# A nanobody against the loop, helix and strand of a DUF2249 protein

A glutamate stands on a loop of the target, a DUF2249 domain-containing protein from Burkholderiales, offering its charged carboxylate to an approaching nanobody. Nearby lie a helix and a β-strand with backbone groups free to pair. Every structure and binding outcome described here comes from computer modelling, and none from measurement.

Target: MNNDIQLDVRGLPPPEPMERVLELLPQINNGEKRLRMLIDREPLPLFRILESEQFEYSIRKQPDYSYEVIIWKKA

Starting nanobody: QVQLQESGGGSVQAGGSLKLSCAASGRTFSDLFMGWFRQAPGQDREFVATITTEGYTYYADSVKGRFTISRDNAKNTGYLQMNSLKPEDTAVYYCAAGLEMTVRSSEGLDYWGQGTQVTVSS

A model of the two together, with the target as the first chain:
Amino acid sequence: MNNDIQLDVRGLPPPEPMERVLELLPQINNGEKRLRMLIDREPLPLFRILESEQFEYSIRKQPDYSYEVIIWKKA
Amino acid sequence: QVQLQESGGGSVQAGGSLKLSCAASGRTFSDLFMGWFRQAPGQDREFVATITTEGYTYYADSVKGRFTISRDNAKNTGYLQMNSLKPEDTAVYYCAAGLEMTVRSSEGLDYWGQGTQVTVSS
Repeated sequence: MNNDIQLDVRGLPPPEPMERVLELLPQINNGEKRLRMLIDREPLPLFRILESEQFEYSIRKQPDYSYEVIIWKKA
Repeated sequence: QVQLQESGGGSVQAGGSLKLSCAASGRTFSDLFMGWFRQAPGQDREFVATITTEGYTYYADSVKGRFTISRDNAKNTGYLQMNSLKPEDTAVYYCAAGLEMTVRSSEGLDYWGQGTQVTVSS
């Protein structure tokens, strides 16, 4: 698997960014793909969910002050 | 560039408390993820705690409930409050920071301090 699932939720009002992410998590649950998300703010409620459901993630602050979050299933 | 300097280390008896500080010099501290890592003699460096730019925190299981990471962006300083210290907490503690954070990992944290010794005697 060499392509990430892409999700761009910049500019979307709450709760839509969270809803879009949660709809995609099942597609990465088998550990074969990662989710790459662009979002305007640190998605703090999401991080709690990811930990409880055994996902790992990284977050990078972008030059435009948005964030790139990469999510994958914990091995 | 960001430079990090730890302080607040020292010797305490088991059950005691210490508060570590990580002073940053530079203009981007508020944009940085930061964390604390530790290394005991003869062991690999291990994750202790991280805090995001907006204050979300992660802890190693071995320190949950005893340690609290925090930050004060106005003072360009991060902190690690360590309570109920055990001899097993003895290590050199390092502050680290960067524009990226991988949960419970040092990956993405490009700036590192020199370390401060914490010694917990029984």

Numbering is sequential along each chain, with no antibody scheme applied. The nanobody's CDR2 loop meets that glutamate, target Glu42, and the helix bearing Leu44, Phe47 and Glu51. CDR3 pairs backbone to backbone with target Tyr57, Ile59 and Lys61 on the strand, while CDR1 lies near Lys61 and Tyr67. All mutations are in the nanobody. Each design is built on the running best, initially the starting sequence, and compared with it.

## The strand and the Glu42 loop

On this prediction, Phe33Tyr, Glu54His and Tyr56Pro together would make binding weaker. In the running best, Phe33 rests on target Ile59 and Tyr67, Glu54 lies against target Glu42, and Tyr56 covers target Leu44. The variant cannot be placed reliably, so its contacts are unknown. Proline removes an aromatic ring and constrains the backbone, making it one possible cause.

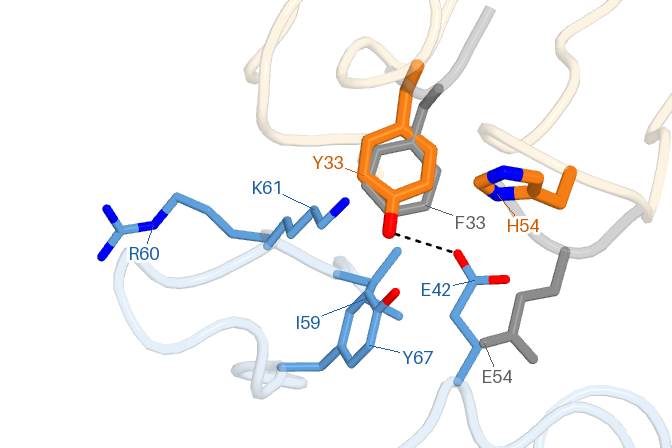
Phe33Tyr and Glu54His near target Glu42, Ile59 and Tyr67, with old side chains gray, new ones orange and target residues blue, as in all the close-ups. In every panel, a dashed line is a polar contact in that particular model; a bond that most other predictions lack is treated as absent in the text.

The binder bearing Phe33Ala, Tyr56Ser and Val103Phe is predicted to engage the target far less tightly than the running best does. Two interface rings give way to small side chains, while a bulky ring replaces the CDR3 valine that fits against target Tyr57. Both lost packing and crowding are plausible, but no dependable pose emerges to distinguish them.

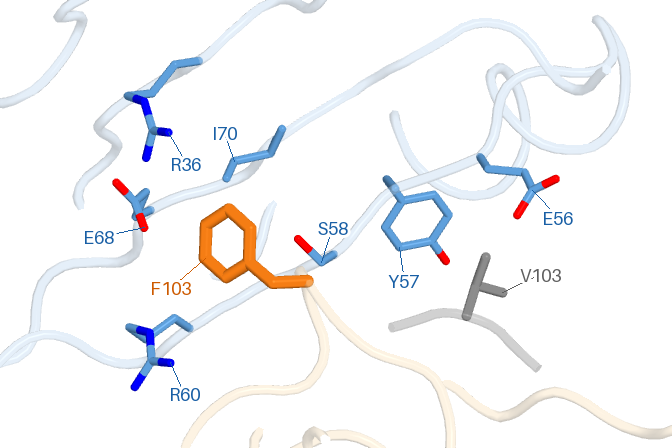
Val103Phe, laid onto the earlier design's pose, near target Glu56, Tyr57 and Ser58.

The combination of Asp31Glu, Phe33His and Val103Ser, compared with the running best, is predicted to reduce affinity. It lengthens the CDR1 acid that forms a salt bridge with target Lys61 and makes two hydrophobic contact residues more polar. These may suit target Ile59 and the Tyr57 ring less well, although the binding geometry is again uncertain.

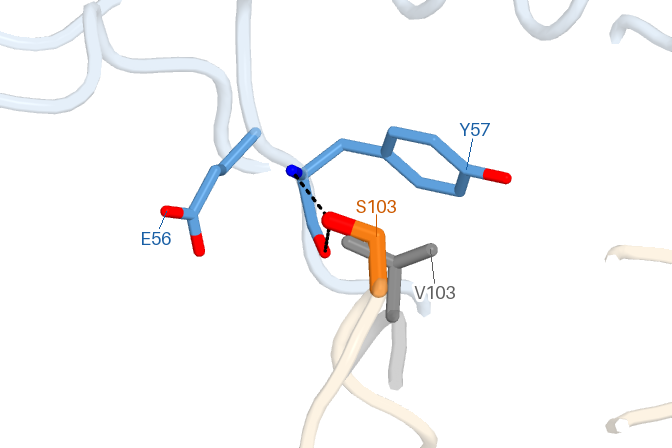
Val103Ser beside target Glu56 and Tyr57.

Looking at Glu54Ser with Tyr58Trp, the computed binding verdict is favorable. Glu54 holds a negative charge close to target Glu42; serine keeps the backbone hydrogen bond to that residue and adds one from its hydroxyl. Tyr58 hydrogen-bonds to target Tyr57, and tryptophan retains such a bond, packs against Phe47 and Tyr57, and bonds to Glu51. Relief of repulsion and broader packing could each help, evidently outweighing the lost packing of binder Met101 on target Ile59. This design becomes the running best.

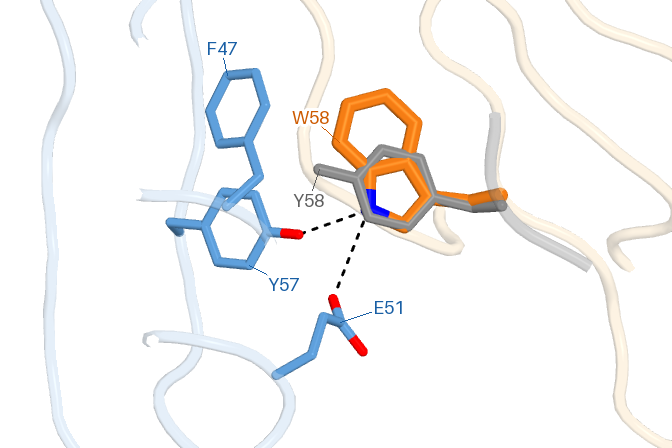
Tyr58Trp among target Phe47, Glu51 and Tyr57.

Under the Phe33Ile and Thr102Asp variant, interaction with the target is expected to be strongly disfavoured. Phe33 here spans target Ile59, Arg60 and Tyr67, and CDR3's Thr102 sits against target Ser58 and Trp72. Isoleucine is hydrophobic but lacks a flat face, and aspartate would be costly to bury beside tryptophan. Without a trustworthy pose, both explanations remain conjecture.

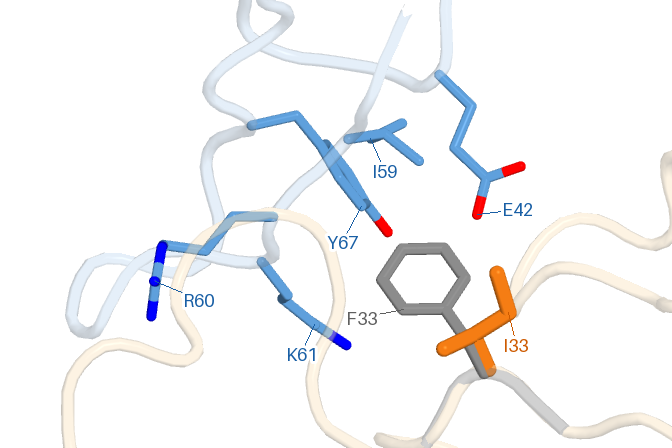
Phe33Ile, laid onto the earlier design's pose, near target Ile59, Arg60 and Tyr67.

## The helix face and the basic end of the strand

The likely effect of Tyr56Asn with Leu99Val is that binding gets weaker. Tyr56 covers target Leu44 and Phe47; asparagine keeps Leu44 and hydrogen-bonds to Glu42, but no longer packs on Phe47. Valine preserves CDR3's backbone bond to target Lys61. Elsewhere, binder Met101 regains target Ile59, while Phe33 loses target Tyr67 and Thr53 loses its backbone bond to target Glu42. The new contacts apparently do not repay these losses.

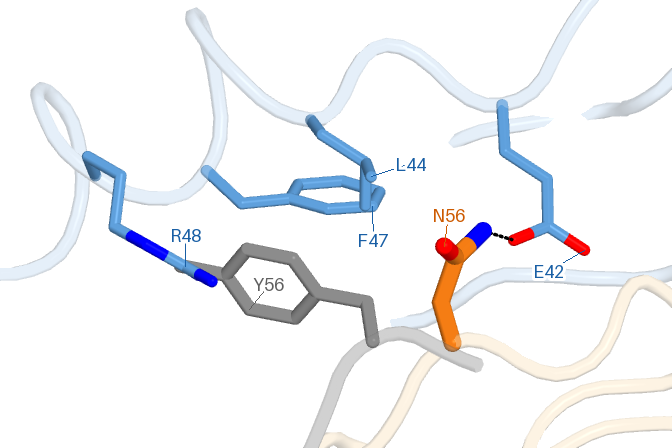
Tyr56Asn near target Glu42, Leu44 and Phe47.

On this prediction, Asp31Ala with Tyr56Trp would make binding weaker. Tryptophan keeps tyrosine's packing on target Leu44 and Phe47 and extends to Arg48. Alanine, however, gives up the salt bridge to target Lys61 and only grazes it. That lost charge pair is the more visible cost, though the larger ring is not tested alone.

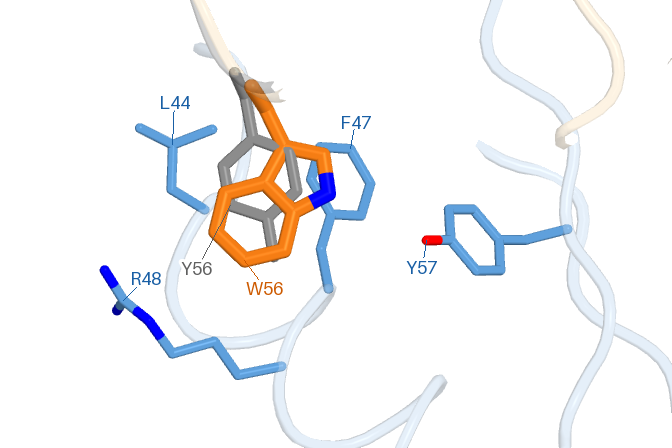
Tyr56Trp near target Leu44, Phe47 and Arg48.

The binder bearing Asp31Arg, Phe33Ser and Glu100Asp is modelled as engaging the target far less tightly than the running best does. Arginine brings a positive charge to the position facing target Lys61, serine removes the ring over Ile59, and aspartate shortens the CDR3 side chain that forms a salt bridge with Arg60. Any of these could contribute, and the complex is too uncertain to show which.

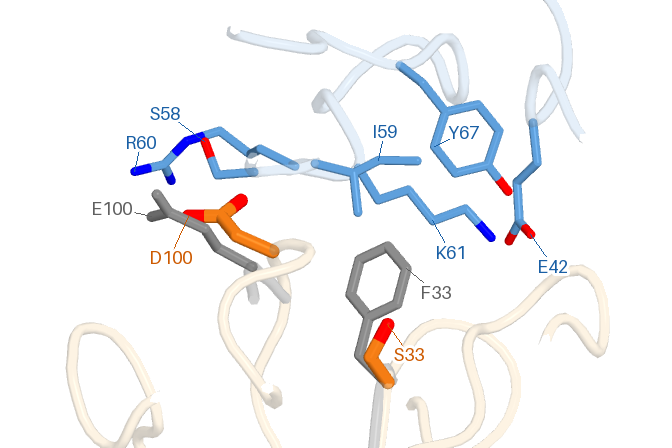
Phe33Ser and Glu100Asp, laid onto the earlier design's pose, near target Ile59, Arg60 and Tyr67.

Tyr56Asn with Glu100Asp, compared with the running best, is predicted to reduce affinity greatly. No reliable pose is found, whereas the same asparagine alongside Leu99Val yields one and costs less. Suspicion therefore falls on aspartate, which keeps the charge but may lack glutamate's reach along target Arg60. The differing partner mutations leave this an inference.

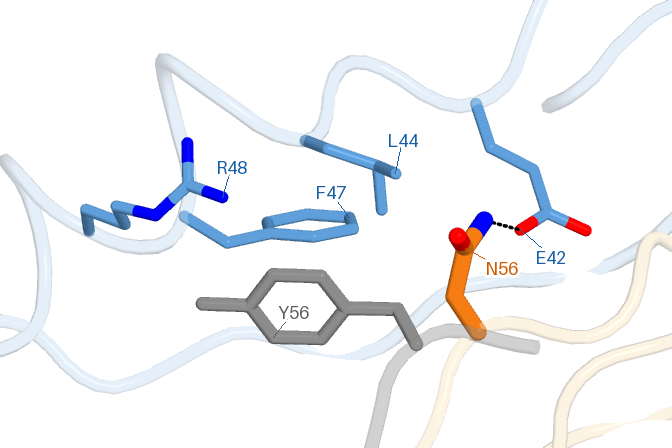
Tyr56Asn near target Glu42, Leu44, Phe47 and Arg48.

Looking at Tyr56Arg, Leu99Phe and Arg104Asn, the computed verdict is strongly unfavorable. A positive charge replaces the ring on target Leu44 and Phe47, a bulkier residue enters beside target Lys61, and CDR3 loses the arginine that pairs with target Glu51. The model cannot settle on a binding arrangement, so the cause is unresolved.

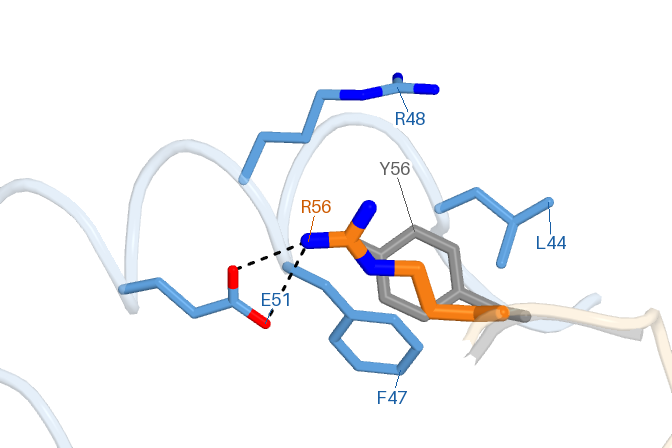
Tyr56Arg near target Leu44, Phe47, Arg48 and Glu51.

Under the Ser54Leu and Tyr56Leu variant, interaction is expected to be disfavoured. Leu56 still packs on target Leu44 and Phe47, much as tyrosine does. Leu54 leans on target Glu42 but loses serine's backbone and side-chain hydrogen bonds to it. Covering a carboxylate with hydrocarbon in place of a hydrogen-bond donor is a plausible source of the penalty.

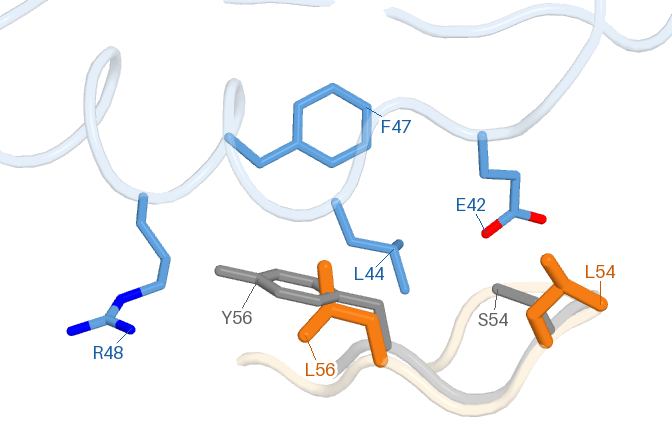
Tyr56Leu and Ser54Leu near target Glu42, Leu44 and Phe47.

## Between helix and strand

The likely effect of Thr52Met, Trp58Asn and Arg104Gly is that binding gets much stronger. Thr52 in CDR2 hydrogen-bonds to target Glu42; the longer, flexible methionine instead packs against Glu42, Phe47, Tyr57 and Ile59. Asn58 sheds tryptophan's contacts with Phe47 and Tyr57 but keeps a hydrogen bond to target Glu51. Gly104 abandons the salt bridge to Glu51, which gains a bond from binder Tyr56, and binder Ser54 settles against target Glu42 and Leu44.

Methionine may fill a hydrophobic recess between helix and strand, with the smaller residues allowing a closer fit, but the gain belongs to the combination. All three mutations enter the running best.

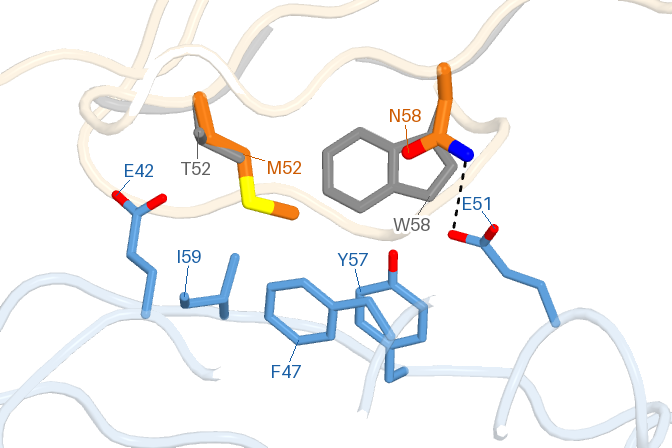
Thr52Met and Trp58Asn among target Glu42, Phe47, Glu51, Tyr57 and Ile59.

## The strand around Lys61 and Tyr57

On this prediction, Leu99Ile, Leu109Phe and Asp110Glu would make binding stronger. Isoleucine keeps leucine's backbone bond to target Lys61 and adds packing against it. Binder Phe33 now also packs on this lysine, and binder Asp31 gains a backbone hydrogen bond to it. CDR3 positions 109 and 110 make no lasting target contact before or after, so any contribution from them is probably indirect. A snugger fit around Lys61 may explain the gain, and this design becomes the running best.

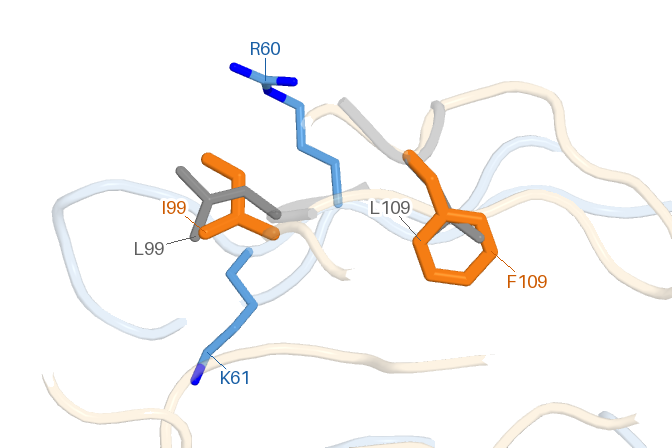
Leu99Ile and Leu109Phe, shown with target Arg60 and Lys61.

The binder bearing Met52Thr, Glu100Arg and Val103Ser is predicted to engage the target less tightly than the running best does. Threonine trades methionine's packing for a hydrogen bond to target Glu42, and Arg100 turns the salt bridge with target Arg60 into a meeting of like charges. Ser103 keeps valine's contacts with target Tyr57 and adds a bond to its backbone, but loses Glu56. Binder Thr53 gains hydrogen bonds, while Asp31 and Phe33 lose their recent contacts with target Lys61. Extra polar bonds seem insufficient to offset repulsion and lost packing.

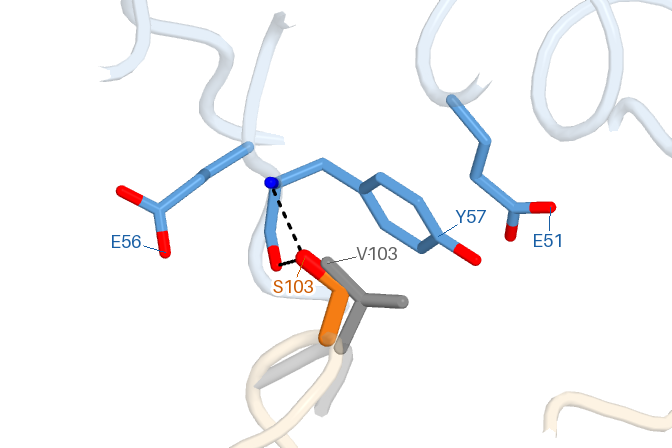
Val103Ser near target Glu51, Glu56 and Tyr57.

## The Glu42 loop and its neighbours

The combination of Ser54Asp, Tyr56Met and Thr57Glu, compared with the running best, is predicted to reduce affinity greatly. Asp54 replaces the hydroxyl bond to target Glu42 with a like charge. Met56 retains packing on target Leu44, Phe47 and Arg48 but loses tyrosine's hold on Glu51. Binder position 57, previously without a steady contact, gains a backbone bond to target Arg48, while Met52 slips off target Glu42 and Phe33 off target Tyr67. Renewed repulsion and the missing tyrosine hydroxyl are both likely contributors.

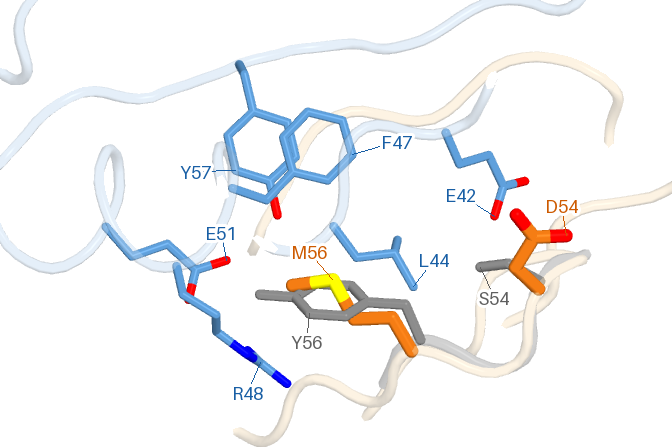
Tyr56Met and Ser54Asp near target Glu42, Leu44, Phe47 and Glu51.

Looking at Thr53His, Ser54Asn and Met101Asn, the computed verdict is strongly unfavorable. His53 exchanges threonine's side-chain bond to target Glu42 for a backbone one, packs on Glu42 and Lys61, and bonds to Tyr67. Asn54 reproduces serine's contacts, and Asn101 keeps the backbone bond to target Ile59. Binder Asp31 and Phe33 lose contacts with target Lys61, and Met52 leaves target Glu42. The larger histidine may displace its neighbours, but the contacts do not fully explain so large a decline.

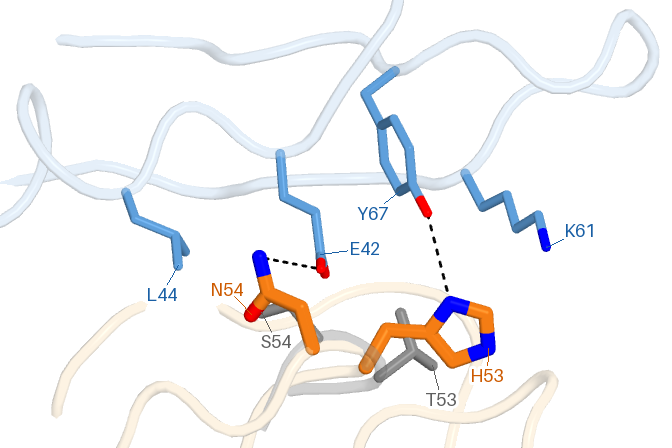
Ser54Asn and Thr53His near target Glu42, Leu44, Lys61 and Tyr67.

Under the Ser54Ile and Ile99Glu variant, interaction is expected to be disfavoured. Ile54 keeps the backbone bond to target Glu42 and packing on Glu42 and Leu44, but has no hydroxyl to donate. Glu99 retains the backbone bond to target Lys61 yet loses isoleucine's packing and forms no salt bridge. Binder Met52 also leaves target Glu42. Each mutation appears to surrender an interaction without replacing it.

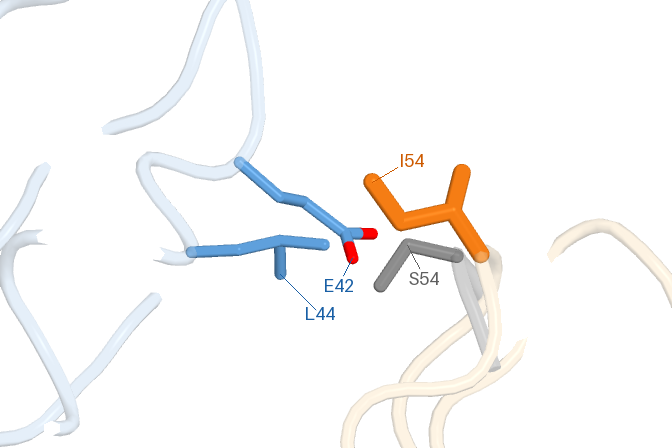
Ser54Ile beside target Glu42 and Leu44.

## What the target asks of a binder

The best design overall carries Thr52Met, Glu54Ser, Tyr58Asn, Leu99Ile, Arg104Gly, Leu109Phe and Asp110Glu. It is predicted to bind far more strongly than the starting nanobody, with a confidently modelled interface.

Final nanobody: QVQLQESGGGSVQAGGSLKLSCAASGRTFSDLFMGWFRQAPGQDREFVATIMTSGYTNYADSVKGRFTISRDNAKNTGYLQMNSLKPEDTAVYYCAAGIEMTVGSSEGFEYWGQGTQVTVSS

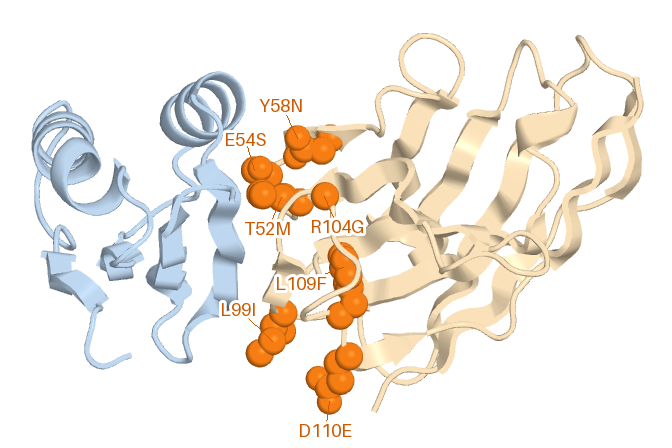
The whole final complex, with the target pale blue, the binder pale orange and side chains that differ from the start as orange spheres.

Because the mutations come in groups, preferences at individual positions are inferences. Around target Glu42, the predictions favor small, neutral hydrogen-bond donors, Thr53 and Ser54. Between helix and strand, they favor hydrophobic Met52 against target Phe47 and Tyr57, in company with Asn58 and Gly104. On the helix, Tyr56 supplies a ring for target Leu44 and Phe47 and a hydroxyl for Glu51, which Asn58 also serves.

Along the strand, the predictions favor backbone pairing through binder Ile99, Met101 and Val103, with Glu100 reaching target Arg60 and Thr102 resting on target Trp72. Binder Asp31, Phe33 and Ile99 gather around target Lys61, and Phe33 also covers target Ile59 and Tyr67; every design that replaces this phenylalanine loses a reliable pose.

The predictions argue against acids or bulky hydrophobes at binder position 54, positive charges facing target Arg60 or Lys61, a shorter acid at binder position 100, and trading packing that already fits for an extra hydrogen bond.